# Design review: a minibinder against pyocin activator protein PrtN

Target, PrtN: MNTMFLLMAQYGATAIVPLDRLCQDYFSHLTPEKFQRKVLSGEIDLPIVRMEGSQKTARGVHVRDLAAYLDARHRKAVVEQDKLMGRIKTS

Starting minibinder, 91 residues: SKIVKRIRKLAEKKLDKLIEKAKKGGLYKHIKIEDGDYIFHIRYYIAPGSGEEIIQVYVESKKDDLAVLMDFNVKTKELLDLQLFDIDEDD

Predicted starting complex, target first:
């Protein structure tokens, strides 16, 4: 099942997911402000989209970038599980 | 505040070099620069609405337990936006 297909089912015709909803759905341990700080610091590799140059404008994440982020997190989890099961070398 | 003004002045002093580094890295590329008590996180992008070239400069100060996000116009070097974050609480 393609991650982009799952996100389209979840978000419908929404290209940009608002930060409050994104955090609620995928980063429930973070407020939108804390999420933004982690993106700015590079801890979370997920671009924030603004419609204007002002920080007052609505902010969100494009669903294609969210799909890529989720896929990257999945690949990392698979690698870690493979290490635990002795299927690949730890290094 | 005095701390925010100091950090802004430091970013402005370094701005030409920060722009050069960010543009060399490419659009949206995160570059981390450590400078004593400060950590700079820079990104270069083009605002989709206006076509304006922007450098995002996010400065974390461990010493002051705060961070300052500044957006500068690359051509005019004008400060477009400034946002303050408290970082004294561990996320």
């Amino acid at each position: 099942m393609n991650t982009m297909f799952l996100l389209m089912a979840q978000y419908g015709a929404t290209a940009i997911v608002p930060l409050d909803r994104l955090c609620q759905d995928y980063f429930s341990h973070l407020t939108p402000e804390k999420f933004q700080r982690k993106v700015l610091s590079g801890e979370i590799d997920l671009p924030i989209v603004r419609m204007e140059g002002s920080q007052k404008t609505a902010r969100g994440v494009h669903v294609r970038d969210l799909a890529a982020y989720l896929d990257a997190r999945h690949r990392k989890a698979v690698v870690e599980q493979d290490k635990l099961m002795g299927r690949i070398k730890t290094s | 505040s005095k701390i925010v003004k100091r950090i802004r002045k430091l970013a402005e002093k370094k701005l030409d070099k920060l722009i050069e580094k960010a543009k060399k890295g490419g659009l949206y590329k995160h570059i981390k620069i450590e400078d004593g008590d400060y950590i700079f996180h820079i990104r270069y992008y083009i605002a989709p609405g206006s076509g304006e070239e922007i450098i995002q400069v996010y400065v974390e100060s461990k010493k002051d337990d705060l961070a300052v996000l500044m957006d500068f116009n690359v051509k005019t070097k004008e400060l477009l936006d400034l946002q303050l974050f408290d970082i004294d609480e561990d996320d």

The site on PrtN comprised a helical stretch, where hydrophobic L40 sat among E33, Q36, R37 and S41, and a following loop that included S54 and Q55. The binder met it mainly with side chains from strands 2 to 5. Every structure and binding effect described here was computed, not measured. Each mutant was made from, and compared with, the best design so far, called the template.

## The helix face around target L40

E60→I + L69→K + D91→A on the binder lowered predicted binding relative to the template. Binder L69, on strand 4, had rested against target L40 and Q55, loop residue D91 had paired with target K34 and R37, and E60 had only grazed target S41. The mutant could not be placed reliably. A lysine beside the target's leucine was a plausible cost, though it was not tested alone.

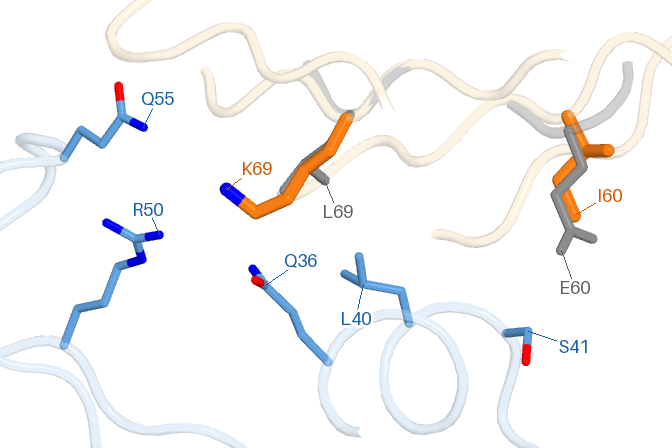
L69→K and E60→I near target L40, S41 and Q55, with old side chains in gray, new ones in orange and target residues in blue. Throughout, dashed lines are the polar contacts of just the one model drawn; only those that persist from model to model count as bonds in the text.

Binding under R43→A + F85→P + I87→K was predicted to be severely impaired. Binder R43, on strand 2, had hydrogen-bonded to the backbone of target V39 and L40. F85, on strand 5, had lain across target E33, Q36, R37 and L40, with binder I87 also against R37. No dependable pose emerged, perhaps because alanine cannot replace arginine's hydrogen bonds and proline both removes the aromatic surface and tends to disrupt strands.

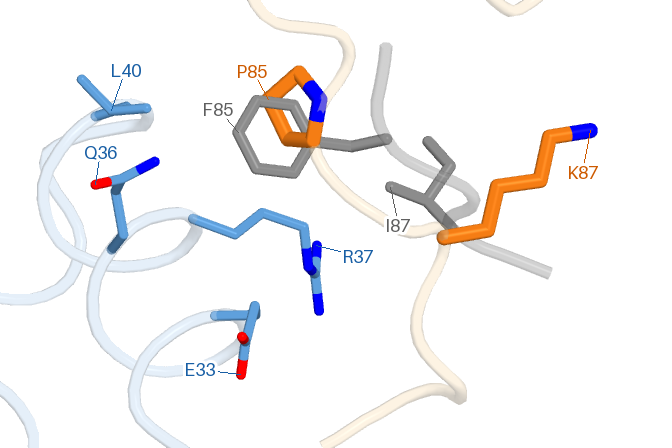
F85→P and I87→K beside target E33, Q36, R37 and L40.

The next change was F72→Y + E78→K, and the modelled hold was neither tighter nor looser. Neither position, on strand 4 or in the following loop, touched the target steadily before or after. Elsewhere, binder Q56 gained packing against target L40 while D91 lost its packing against target K34. The template was kept.

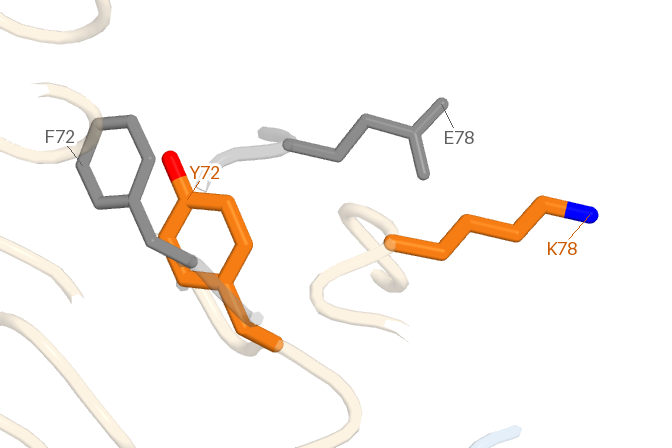
F72→Y and E78→K, with no target residue close enough to draw.

With Y58→K + D71→Q + Q83→L included, the binder was expected to fall far short of the template. Binder Y58, on strand 3, had covered target L40 and S41, while Q83 leaned on target Q55 and D71 just brushed it. The mutant's placement was uncertain. Trading a ring for a flexible, charged chain may have left the target's leucine poorly covered.

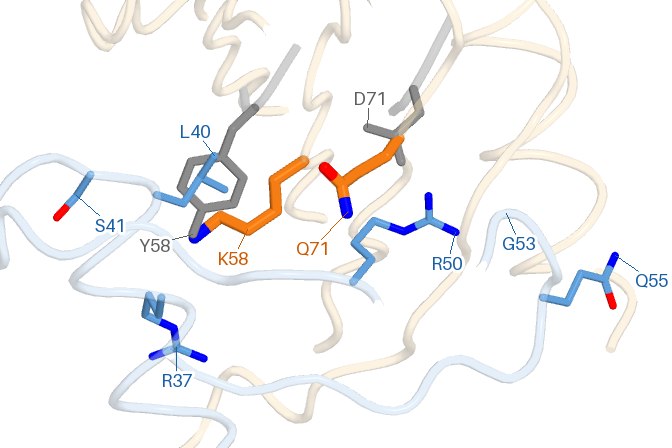
Y58→K and D71→Q near target L40, S41, R50 and Q55.

R43→M + Y58→H + F85→L + D91→S took predicted binding down from the template's, with no convincing pose. The first three positions had all touched target L40. Methionine lacks arginine's hydrogen-bond donors, histidine and leucine are smaller than the residues they replaced, and serine cannot form D91's salt bridges. Any of these could have contributed.

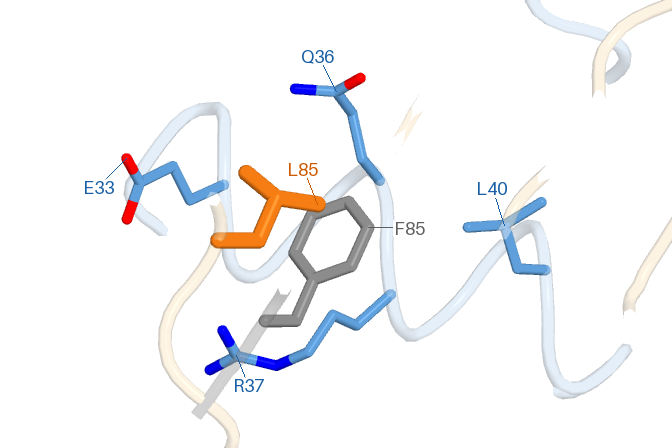
F85→L beside target E33, Q36, R37 and L40.

## Between the target's helix and loop

Predicted binding under A67→G + D71→E + D91→Y was improved, and the pose shifted. On strand 4, D71 had scarcely reached target Q55, whereas E71 formed salt bridges with target R50 and R59, plausibly helped by its extra methylene. Binder Y45 settled against target V49 and R50 and hydrogen-bonded to the latter's backbone. Y91 gave up the aspartate's links to target K34 and R37, and position 67 made no steady contact in either form. E71 offered the clearest explanation, though it was not isolated. All three changes entered the template.

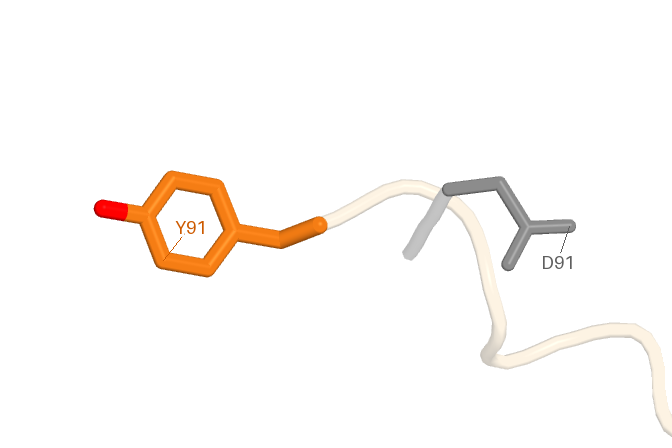
D91→Y, with the old binder laid onto the new pose and no target residue close enough to draw.

The change G49→E + E52→L + Y58→W left the computed hold much looser. Binder G49, in a loop, had shared a backbone hydrogen bond with target M51, binder E52 had bonded to the backbone of target G53, and Y58 had lain against target R37 and L40. No reliable pose remained. The loop may have needed glycine's flexibility, leucine offered no polar side chain, and tryptophan may have been too bulky at 58.

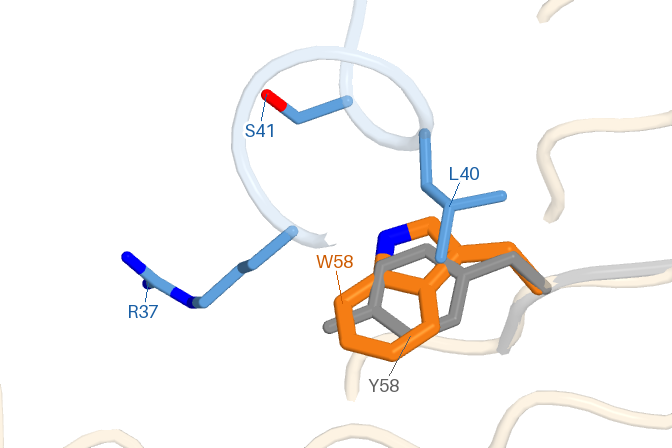
Y58→W beside target R37, L40 and S41.

Carrying H30→Y + E71→Y + D81→Y + F85→H, the binder was predicted to underperform the template badly. Binder E71 and D81 had both paired with target R50 and R59, loop residue H30 had touched target G42, and F85 had covered the helix. The mutant found no settled position. It had lost negative charge facing the arginines and carried a smaller, more polar ring at 85, both likely costs.

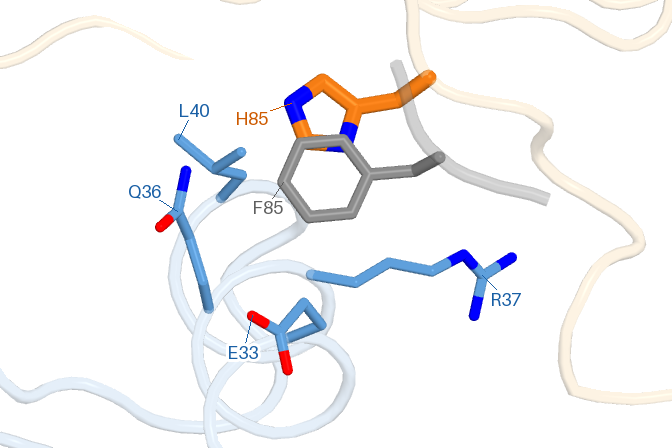
F85→H beside target E33, Q36, R37 and L40.

H41→N + E60→Q + E71→Y sent predicted binding far below the template's. Binder H41, on strand 2, had rested on target L40 and S41, E60 had paired with target R37, and E71 with target R50 and R59. Neutralizing the acids probably weakened the match to this basic surface, but without a trustworthy pose the loss could not be apportioned.

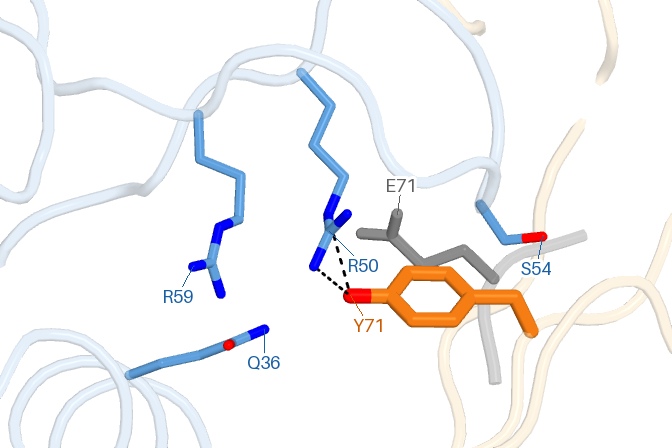
E71→Y near target Q36, R50, S54 and R59.

Modelled binding under R43→Y + E71→W + D86→E was greatly impaired, and no clear pose was found. Binder D86 had only skimmed target E33 and R37, so the other changes seemed likelier causes. Tyrosine is a poor substitute for arginine as a donor to the backbone of target V39 and L40, and tryptophan offered no charge to target R50 and R59.

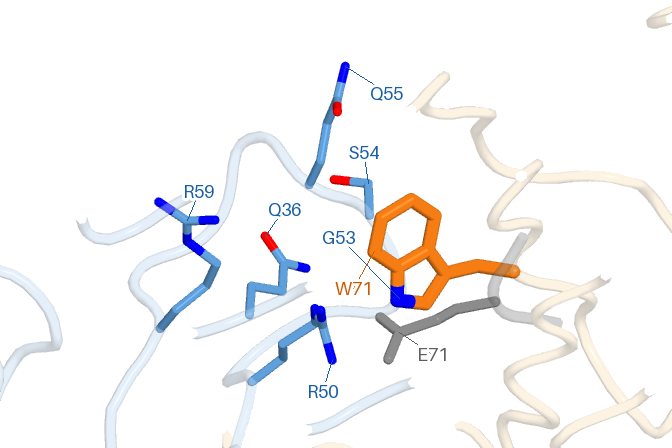
E71→W near target R50, S54, Q55 and R59.

The change H41→R + A47→D + F85→I made the predicted hold far looser, leaving the placement unresolved. On strand 2, H41 had touched target L40 and S41, and A47 had sat against target E52, which might repel an aspartate. Arginine may have fitted poorly at 41, and branched isoleucine lacked the flat face that F85 had laid on the helix.

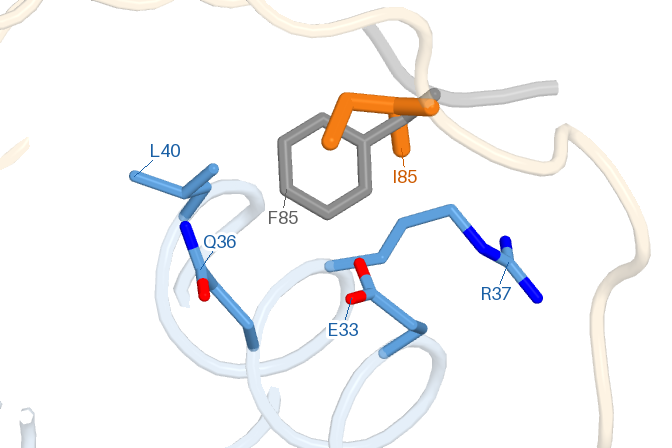
F85→I beside target E33, Q36, R37 and L40.

With Y28→G + R43→Q in place, the binder was expected to bind less well than the template. Binder loop residue Y28 had leaned on target P47, and R43 had reached the backbone of target V39 and L40. The new pose was uncertain, but glycine had no side chain to pack, and glutamine may have been too short to keep those bonds.

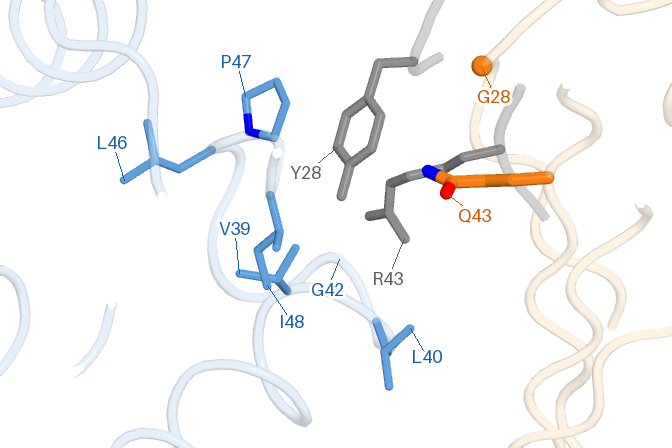
R43→Q and Y28→G near target V39, L40, P47 and I48.

## Binder strands 3 to 5

Q56→N + D81→E + L84→A + F85→W raised predicted binding above the template's. W85 lay on the same target residues as F85 had (E33, Q36, R37 and L40), and its broader ring system may have covered them more fully. Binder E81 kept the salt bridge to target R50 but now only packed against R59. N56 largely withdrew from target L40, and A84 lost a marginal contact with target E33.

Elsewhere, binder E52 and N73 gained contacts with target G53, and binder E78 with target Q55, while H41 left target L40 and E60 lost its salt bridge to target R37. No single change could take the credit, and all four were carried forward.

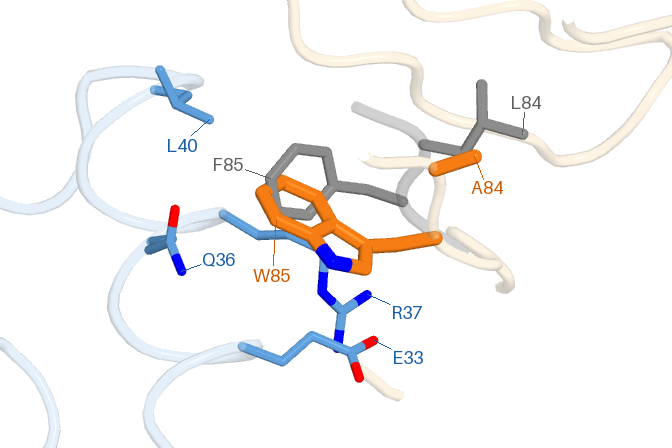
F85→W and L84→A beside target E33, Q36, R37 and L40.

Binding under E60→Q + N73→T was predicted to improve. Position 60, on strand 3, only grazed target S41 before and after. On strand 4, T73 lost the asparagine's hydrogen bond to the backbone of target G53. Binder S50 gained a bond to that backbone as binder E52 lost one, and E78 lost its bond to target Q55. These contacts did not explain the gain. Both changes joined the template.

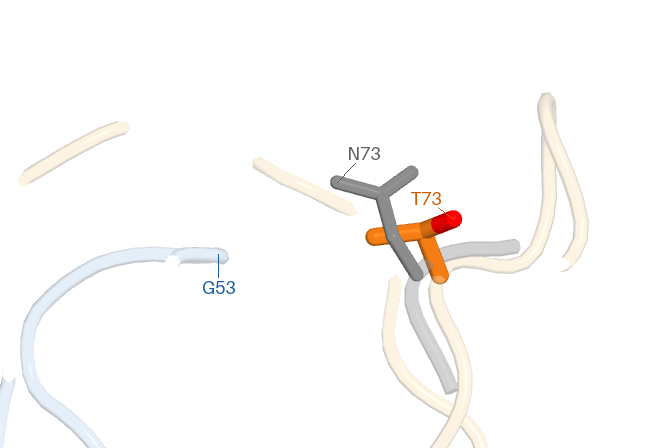
N73→T beside target G53.

## The aromatic contacts with target L40 and V49

The change Y28→W + Y45→Q + W85→N + I87→E gave a much looser computed hold. Binder Y28 had lain along target P47 to V49 and bonded to the I48 backbone, while Y45 had covered target V49 and bonded to the R50 backbone. W85 had spanned the helix, with I87 only brushing target R37. No pose was dependable. Losing the rings at 45 and 85 probably cost packing, and tryptophan at 28 may not have reproduced the tyrosine's hydrogen bond.

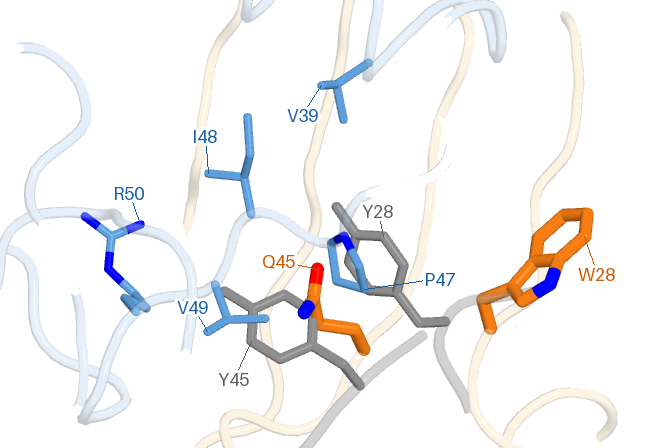
Y28→W and Y45→Q near target P47, I48, V49 and R50, with the mutant laid onto the earlier design's pose.

With I54→V + Y58→V included, the binder was predicted to trail the template by a wide margin. These strand 3 residues had pressed against target R50 and L40, respectively. The mutant could not be placed with confidence. Both valines were hydrophobic but smaller, which suggested that reach and shape mattered here.

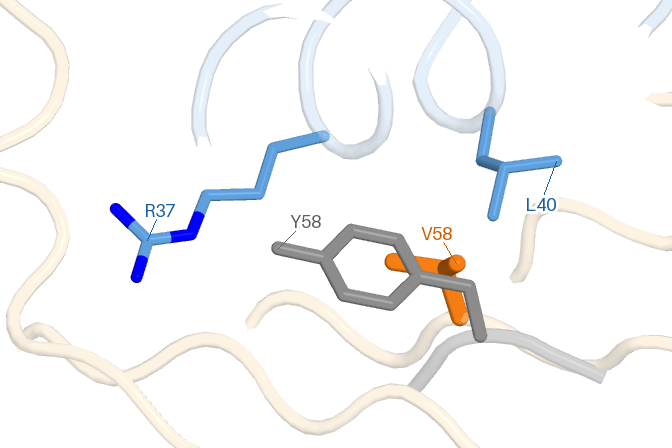
Y58→V beside target R37 and L40.

Y45→R + Y58→F brought predicted binding sharply down from the template's, again without a reliable pose. Arginine replaced the strand 2 ring that had covered target V49, and may have been repelled by target R50. Phenylalanine kept a ring to offer target L40 but lacked the hydroxyl, whose importance this pairing could not reveal.

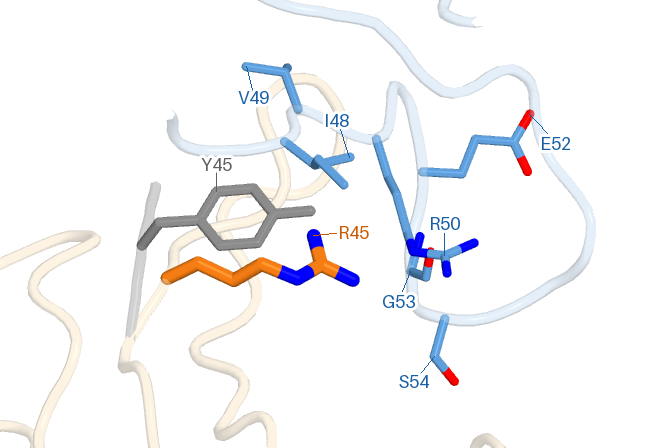
Y45→R near target I48, V49, R50 and E52.

## The interface as a whole

The best design was the template reached with E60→Q + N73→T, and its predicted binding was far better than the start's, with a confidently modelled interface. In total it carried Q56→N + E60→Q + A67→G + D71→E + N73→T + D81→E + L84→A + F85→W + D91→Y.

Final minibinder: SKIVKRIRKLAEKKLDKLIEKAKKGGLYKHIKIEDGDYIFHIRYYIAPGSGEEIINVYVQSKKDDLGVLMEFTVKTKELLELQAWDIDEDY

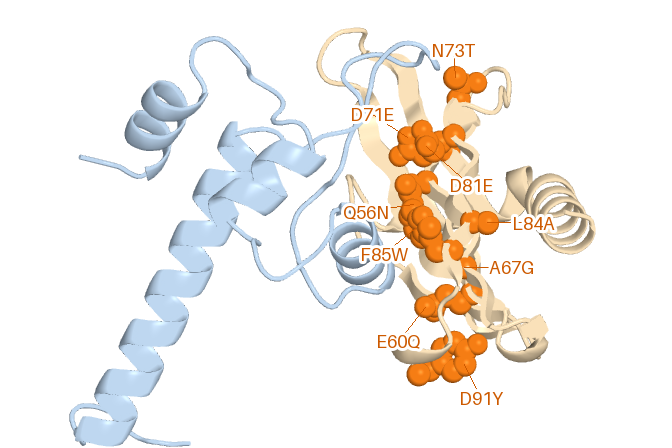
The final complex, with the target in pale blue, the binder in pale orange and side chains that differ from the start as orange spheres.

The predictions favored a binder that engaged both the target's helix and its loop. Because every mutant combined changes, preferences at single positions remained inferences. Against the helix, they favored a large hydrophobic aromatic at binder position 85, phenylalanine or tryptophan, with Y58 and L69 around target L40 and R43 bonding to the backbone of target V39 and L40.

Against the loop, they favored acids at binder positions 71 and 81, both glutamate in the best design, facing target R50 and R59. Binder Y28 and Y45 combined packing with hydrogen bonds to the target's backbone, I54 rested on target R50, and binder G49 and S50 paired backbone to backbone with target M51.

The predictions argued against small, aliphatic or polar residues at 85, neutral replacements for the acids at 71 and 81, and like charges beside target R50 or E52. Every mutant that replaced R43 or Y58 also lost predicted binding, even the one with phenylalanine at 58, so the predictions favored leaving both in place.